The target is a calponin-homology (CH) domain-containing protein from Amphimedon queenslandica.

Target sequence: MSSLVEEMESKTSLDAEWKRIQEKTFTRWCNEQLKYREIVLSDLAEGLSNGVNLIHLLELLSTKPLGRYNKKPRVHAQRMENVDMALNFITKIEKIRLVNIGSGDIVGGNKKLILGLIWTLILHYQINLGLGLNDKSKNQKMSAKKALLGYINSKIPEKNIKDFTSDWNDGTAVAALVDGIAPGLCPEAETMDPKDALANAQHAMKLAEDWLSVPMNYRIM

Starting nanobody, numbered sequentially along the chain: QVQLQESGGGLVQAGGSLRLSCAASGRIFYTLLEGWYRQAPGKERELVATIDFRGRTKYADSVRGRFTIARDNAKNTVYLQMNSLNPEDTAVYYCNALAYPNPDGPSYDYWGQGTQVTVSS

Computed backbone of the complex, before any changes:
Amino acid sequence: MSSLVEEMESKTSLDAEWKRIQEKTFTRWCNEQLKYREIVLSDLAEGLSNGVNLIHLLELLSTKPLGRYNKKPRVHAQRMENVDMALNFITKIEKIRLVNIGSGDIVGGNKKLILGLIWTLILHYQINLGLGLNDKSKNQKMSAKKALLGYINSKIPEKNIKDFTSDWNDGTAVAALVDGIAPGLCPEAETMDPKDALANAQHAMKLAEDWLSVPMNYRIM
Amino acid sequence: QVQLQESGGGLVQAGGSLRLSCAASGRIFYTLLEGWYRQAPGKERELVATIDFRGRTKYADSVRGRFTIARDNAKNTVYLQMNSLNPEDTAVYYCNALAYPNPDGPSYDYWGQGTQVTVSS
């Protein structure tokens, strides 16, 4: 068996596993928001396709009403109207950039594009706002380092991170953070051997780049 | 059918403190955002503070550090603690809730009738 064939087969199996994990993780994330309206999605693409739950999700994330929509859409046009309103809210009110996604993709249940949409919402509402990057205070604000440590420890409290140096040396903290931001993305974080520091860090950084679009200083092993 | 009732206003000397309360009555199914606004004579109503259903707060620059908004979910009441008051804080204070009284219906902005706060020098 050639090294190239084994590498291709391993990558294909890894990509399929990560897609399944990503779909499960993003469904859980949506449900953590939607629980405030007693909504539970069992299937992400189907659950969002008529626009109703997407509108609920956006109202919960933004704390803004989107307006009047079809509460119980019965036909394709009503589903399209709901999803059009949601996408307009995202792009025109919240000023969030969307790429290569239209209302038909969501109503049609396109899993890849729906996952991309949900990731974009996670990035905007959970990461950017959680770091306070859009909050401009005139008063003395908490240092960026202290705020970032607080955010990190809210995601991986079990690691008890106190610095940006020694606590990160074995790569297990960065792996845990990737999994903490998107639960289930790096399940190996719990079982990583600290002695494999470079491999741990490279694996976690690759997952973050491939699935989270996080610009990281990244090296191939 | 949802009503908001403010209380706790009154006359206070500069440097003093007041705590406003906003109690909601009637059926509220979901709340998105609650807050306090104020309107001085001859001026437009302005935002003072908000608190969302998760407890996240925002403040107008003019009151940051002096005012604190808080919610008591058990009592369905929102508070505004106002410290270090000055005469420019004199206004009618209104509480506001953006909420759904019915899970199948639209959202509404609910407003209280207002409570006067007067800060004398």

All structures and binding outcomes here are computed predictions, not laboratory measurements.

The first trial makes two changes in the binder's CDR1, Y30→E and L33→K. Y30 rests against the target's R37, and L33 grazes the target's T63. The variant is predicted to bind far less tightly than the starting design, which remains the baseline. It has no reliable pose, so its contacts are unknown. Replacing two largely nonpolar side chains with charges may spoil the packing, but either change could be responsible.

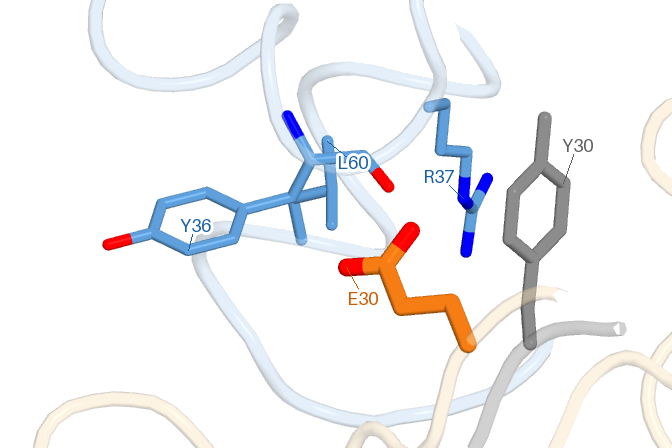
Y30→E near the target's Y36, R37 and L60, with the old side chain in gray, the new one in orange and target residues in blue. Each close-up shows one of several predicted models, with close polar atoms joined by dashes; the description keeps to bonds found in a majority of the models.

The next trial is P103→R, at a CDR3 proline with no lasting target contact. Computationally, this binder compares favorably with the baseline and replaces it. R103 lies against the target's E38, forms a salt bridge with it, and hydrogen-bonds through its backbone to the target's R37. The binder's F29 also gains contact with R37, and its G105 makes a backbone hydrogen bond to the target's Y69. A long, positive side chain probably suits the acidic E38, and removing proline may also let the loop settle.

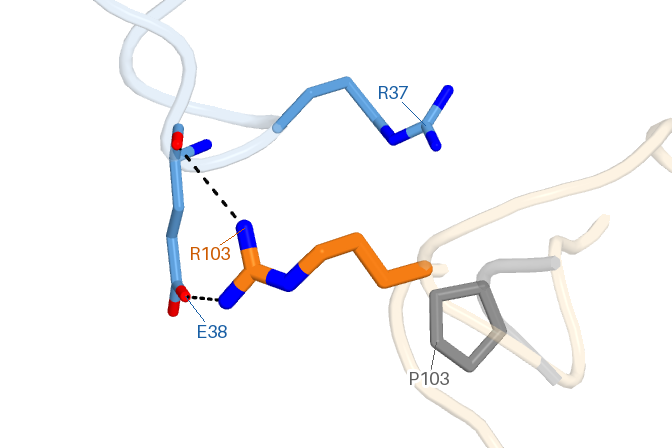
P103→R with the target's R37 and E38.

F29→W enlarges a CDR1 ring that sits on the target's R37 and E38. Predicted binding is weakened, and the baseline stands. W29 keeps R37 but trades E38 for H56. Nearby, the binder's L32 moves from the target's E59 and L60 to T63 and K64, its L33 loses T63, and its Y30 picks up L60. The larger ring seems to push CDR1 into a poorer fit.

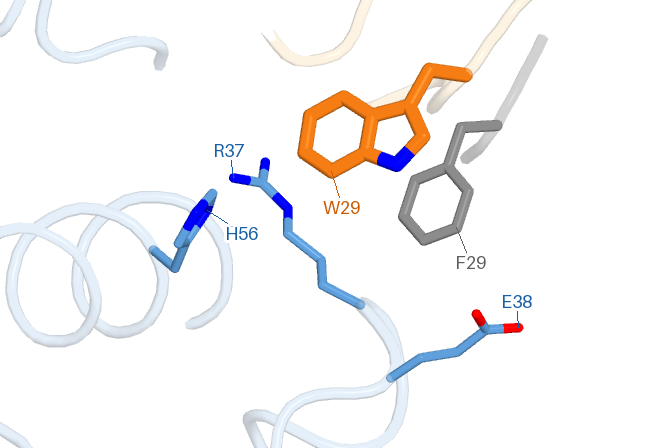
F29→W with the target's R37, E38 and H56.

N102→D and R103→P come together in CDR3. N102 has no steady partner, while R103 engages the target's R37 and E38. The modelled complex is likely looser than the baseline's, so neither change is kept. D102 finds no partner, and P103 only brushes the target's K71. The binder shifts, gaining some contacts while its F29, Y30 and L32 lose those with R37, Y36 and L60, respectively. Losing the salt bridge is the likely cause, given the earlier gain from arginine, though D102 may contribute.

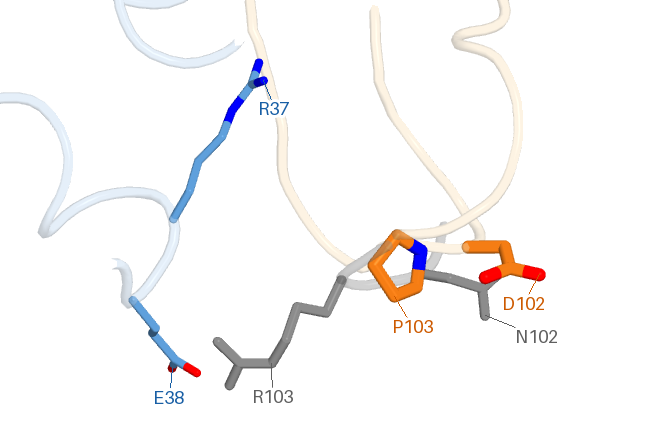
R103→P and N102→D with the target's R37 and E38.

P106→S replaces a CDR3 proline that lightly touches the target's G67 and Y69. Predicted binding is severely impaired, and the change is dropped. No dependable pose emerges. Such light contacts hardly explain the loss, so the proline's rigid ring may be holding the loop in shape.

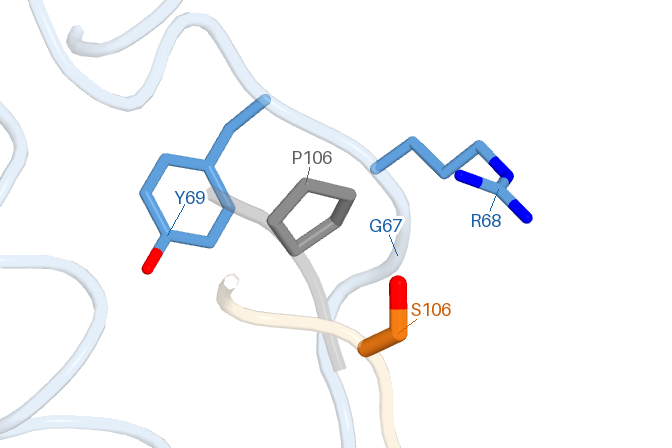
P106→S with the target's G67, R68 and Y69.

L98→G is paired with D104→I, both in CDR3. L98 leans on the target's K64 and P65, and D104 just reaches its K71 and K72. This variant is expected to bind much less tightly than the baseline and is set aside. Its placement is uncertain. Glycine removes a nonpolar contact and loosens the backbone, while isoleucine removes a negative charge near two lysines, and either could be costly.

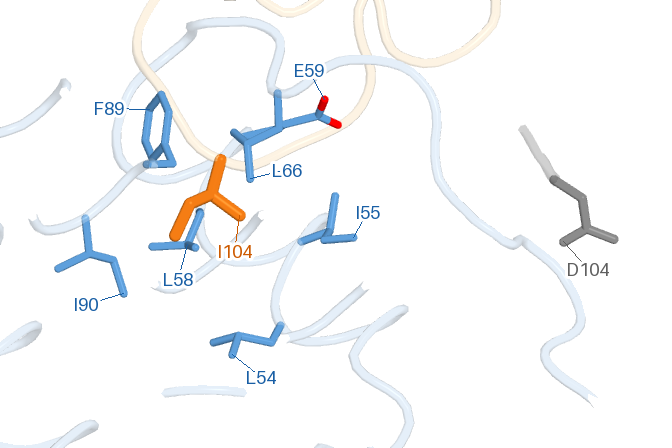
D104→I, with the variant laid onto the earlier design's pose, near the target's L54, I55, L58, E59, L66, F89 and I90.

One trial combines Y30→I in CDR1 with Y100→W and S107→A in CDR3. Y30 contacts the target's Y36 and R37, Y100 both packs against and hydrogen-bonds to its R37 and E59, and S107 hydrogen-bonds to E59. In the prediction, the variant binds better than the baseline, and all three changes carry forward. I30 retains R37, A107 skims E59 and P65, and W100 covers R37, E59 and now L60. Broader packing by tryptophan may outweigh the lost hydroxyl groups, but the trial cannot assign credit to any one change.

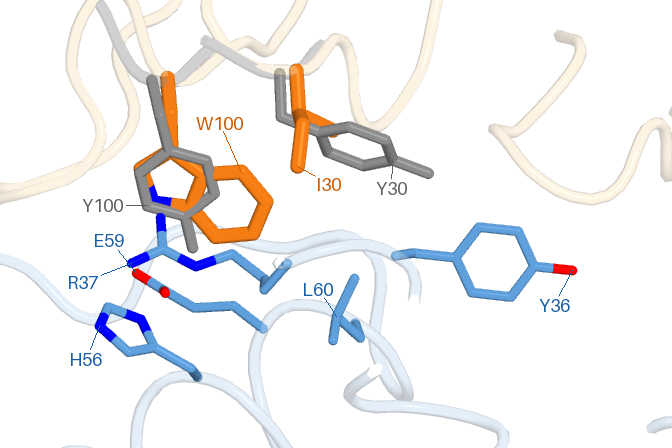
Y100→W and Y30→I with the target's Y36, R37, H56, E59 and L60.

F53→L alters a CDR2 residue that touches the target's Y36, L60 and T63. With leucine in place, predicted binding improves, giving a new baseline. L53 touches only Y36, so added contact is not the explanation. A smaller nonpolar side chain may simply sit more comfortably here.

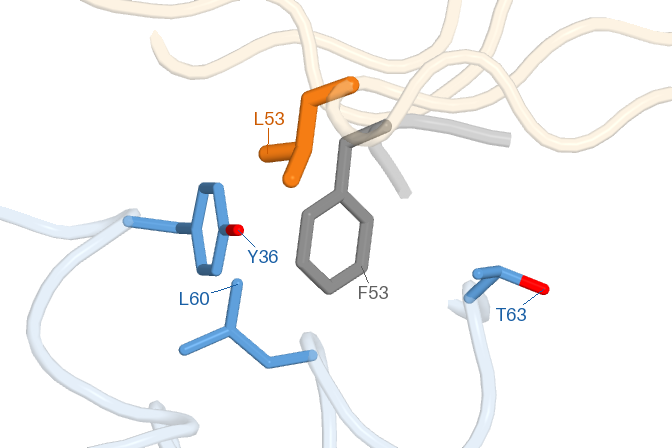
F53→L with the target's Y36, L60 and T63.

A99→L enlarges a CDR3 side chain that has no regular contact with the target. The computed complex is likely about as tight as the baseline's, and the change is not adopted. L99 makes no steady contact either, which probably explains the lack of effect.

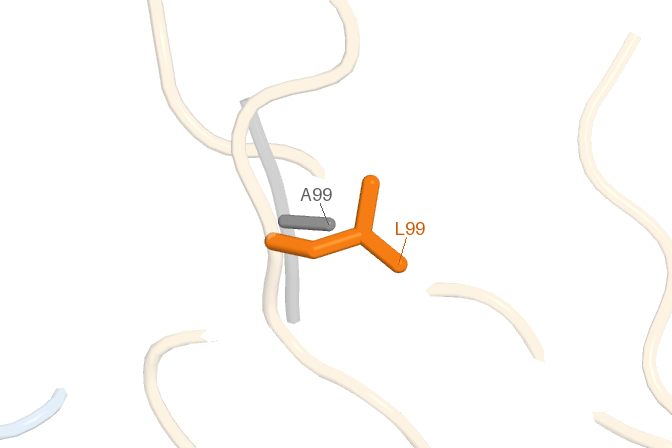
A99→L, with no target residue close enough to draw.

P106→E returns to the CDR3 proline, which now rests on the target's R68 and Y69. Modelled binding is greatly impaired, so the proline stays. E106 keeps only R68, and the pose shifts. The binder's W100 loses its hydrogen bond to E59 and its contact with L60, and F29 loses E38, although R54 gains a hydrogen bond to the backbone of the target's L60. Both serine and glutamate fare badly here, suggesting that proline's shape matters more than a possible charge pairing with R68.

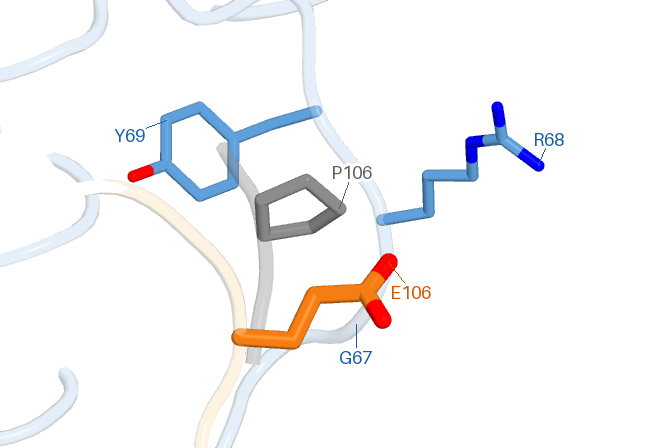
P106→E with the target's G67, R68 and Y69.

R56→I in CDR2 is tried together with A99→L, at two positions without steady target contacts. The variant is predicted to bind more tightly than the baseline, and both changes are kept. Neither new side chain settles on the target, but the binder's R54 gains a hydrogen bond to the backbone of the target's L60. Since A99→L alone made little difference, R56→I probably drives the gain, by itself or with L99. The effect appears indirect, perhaps through the positioning of CDR2.

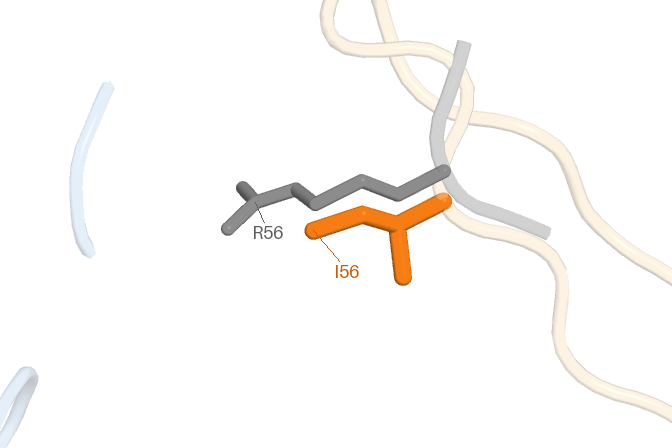
R56→I, with no target residue within drawing range.

L53→F and R54→L change neighbors in CDR2. Both old residues lie against the target's Y36, and R54 also hydrogen-bonds to the backbone of its L60. Computed binding compares very unfavorably with the baseline, which is retained. The variant has no trustworthy pose. Earlier designs docked with F53, so losing R54's hydrogen bond to a nonpolar side chain is the stronger suspect, though that change is not tested alone.

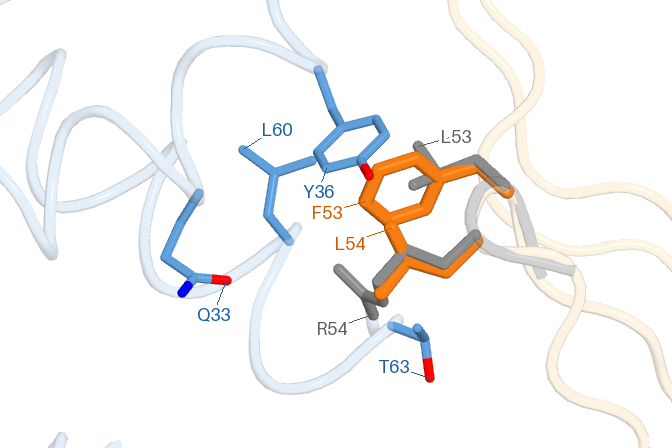
R54→L and L53→F, with the variant laid onto the earlier design's pose, near the target's Q33, Y36, L60 and T63.

E34→D shortens a CDR1 side chain with no persistent target contact. Predicted binding is essentially unchanged, as is the baseline. D34 also stays clear of the target. The binder's L98 picks up T63, P106 picks up G67, and A107 makes a backbone hydrogen bond to E59, but these additions apparently matter little.

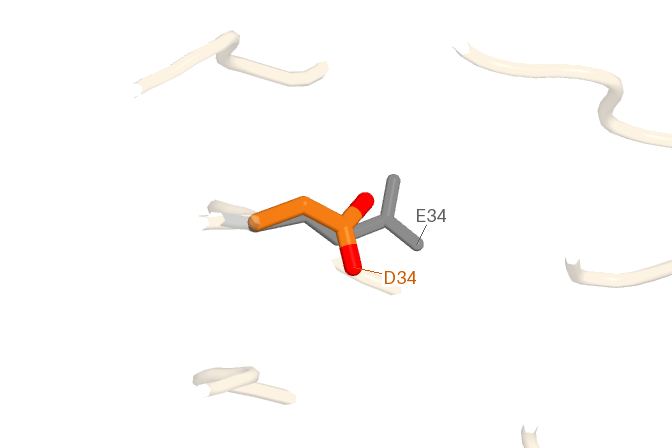
E34→D, with the old binder laid onto the new pose and no target residue close enough to draw.

Y108→E swaps a ring for an acid at a CDR3 position that does not consistently touch the target. The modelled complex is likely no different in strength, and the baseline keeps its tyrosine. E108 finds no steady partner, which probably accounts for the result. The same extra contacts from P106 and A107 appear, again without clear benefit.

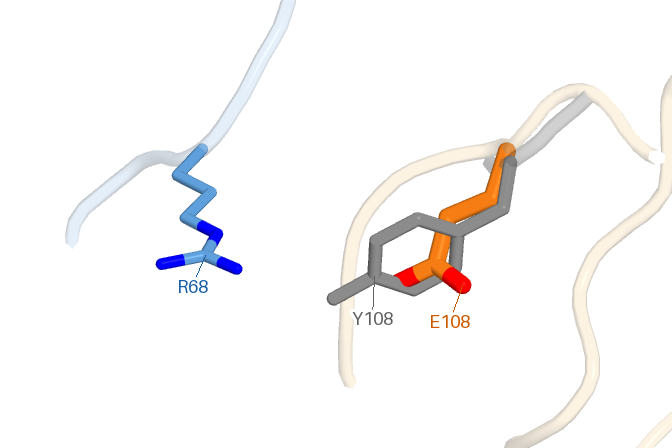
Y108→E with the target's R68.

D109→E lengthens a CDR3 acid that brushes the target's P65. Predicted binding is preserved without a clear gain, so the change is not taken up. E109 loses that faint contact, which seems dispensable.

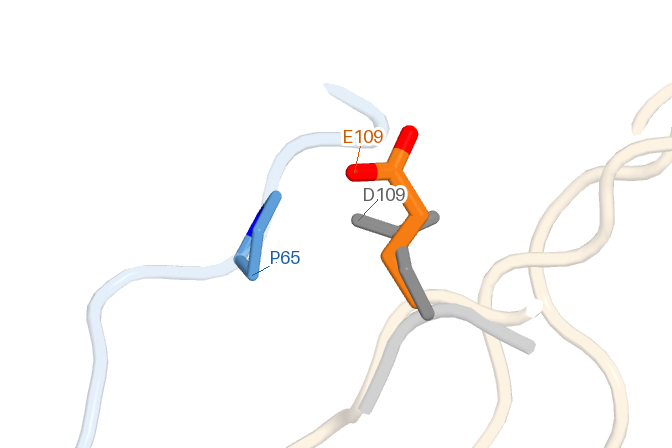
D109→E with the target's P65.

The best design overall carries Y30→I, F53→L, R56→I, A99→L, Y100→W, P103→R and S107→A. It is predicted to bind far better than the starting nanobody, with a confidently modelled interface.

Final sequence: QVQLQESGGGLVQAGGSLRLSCAASGRIFITLLEGWYRQAPGKERELVATIDLRGITKYADSVRGRFTIARDNAKNTVYLQMNSLNPEDTAVYYCNALLWPNRDGPAYDYWGQGTQVTVSS

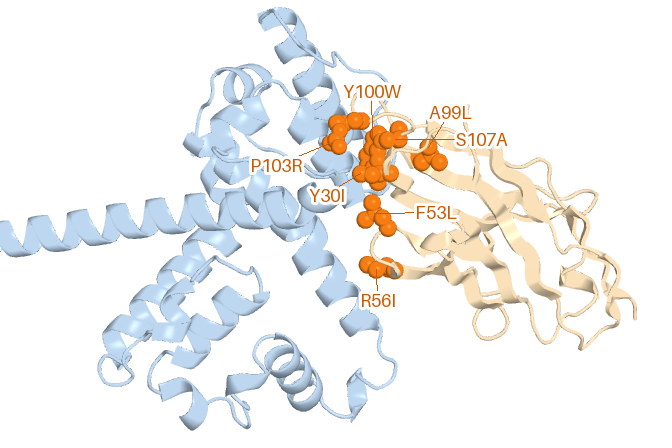
The whole final complex, with the target in pale blue, the binder in pale orange and side chains that differ from the start as orange spheres.

The predictions favor a binder that covers the target's helical residues Y36, R37, E59 and L60 with well-sized nonpolar side chains, supported by a few polar links. In CDR1, phenylalanine suits position 29, with I30 on R37 and L32 on E59, L60 and T63. In CDR2, leucine is preferred at 53, beside an R54 that hydrogen-bonds to the backbone of L60. In CDR3, the favored design has W100 spanning R37, E59 and L60 and hydrogen-bonding to E59, with R103 pairing with E38. Along the target's loop, L98 rests on K64 and P65, G105 bonds through its backbone to Y69, and proline at 106 meets R68 and Y69.

The predictions argue against replacing P106 with a polar residue or putting bulkier rings at 29 or 53. They also disfavor, on the evidence of paired changes, charges at 30 and 33, removing L98 and D104, and giving up R54 or R103. Positions 34, 99, 108 and 109 tolerate the changes tried, while position 56 suggests that a residue away from the contact surface can still affect predicted binding.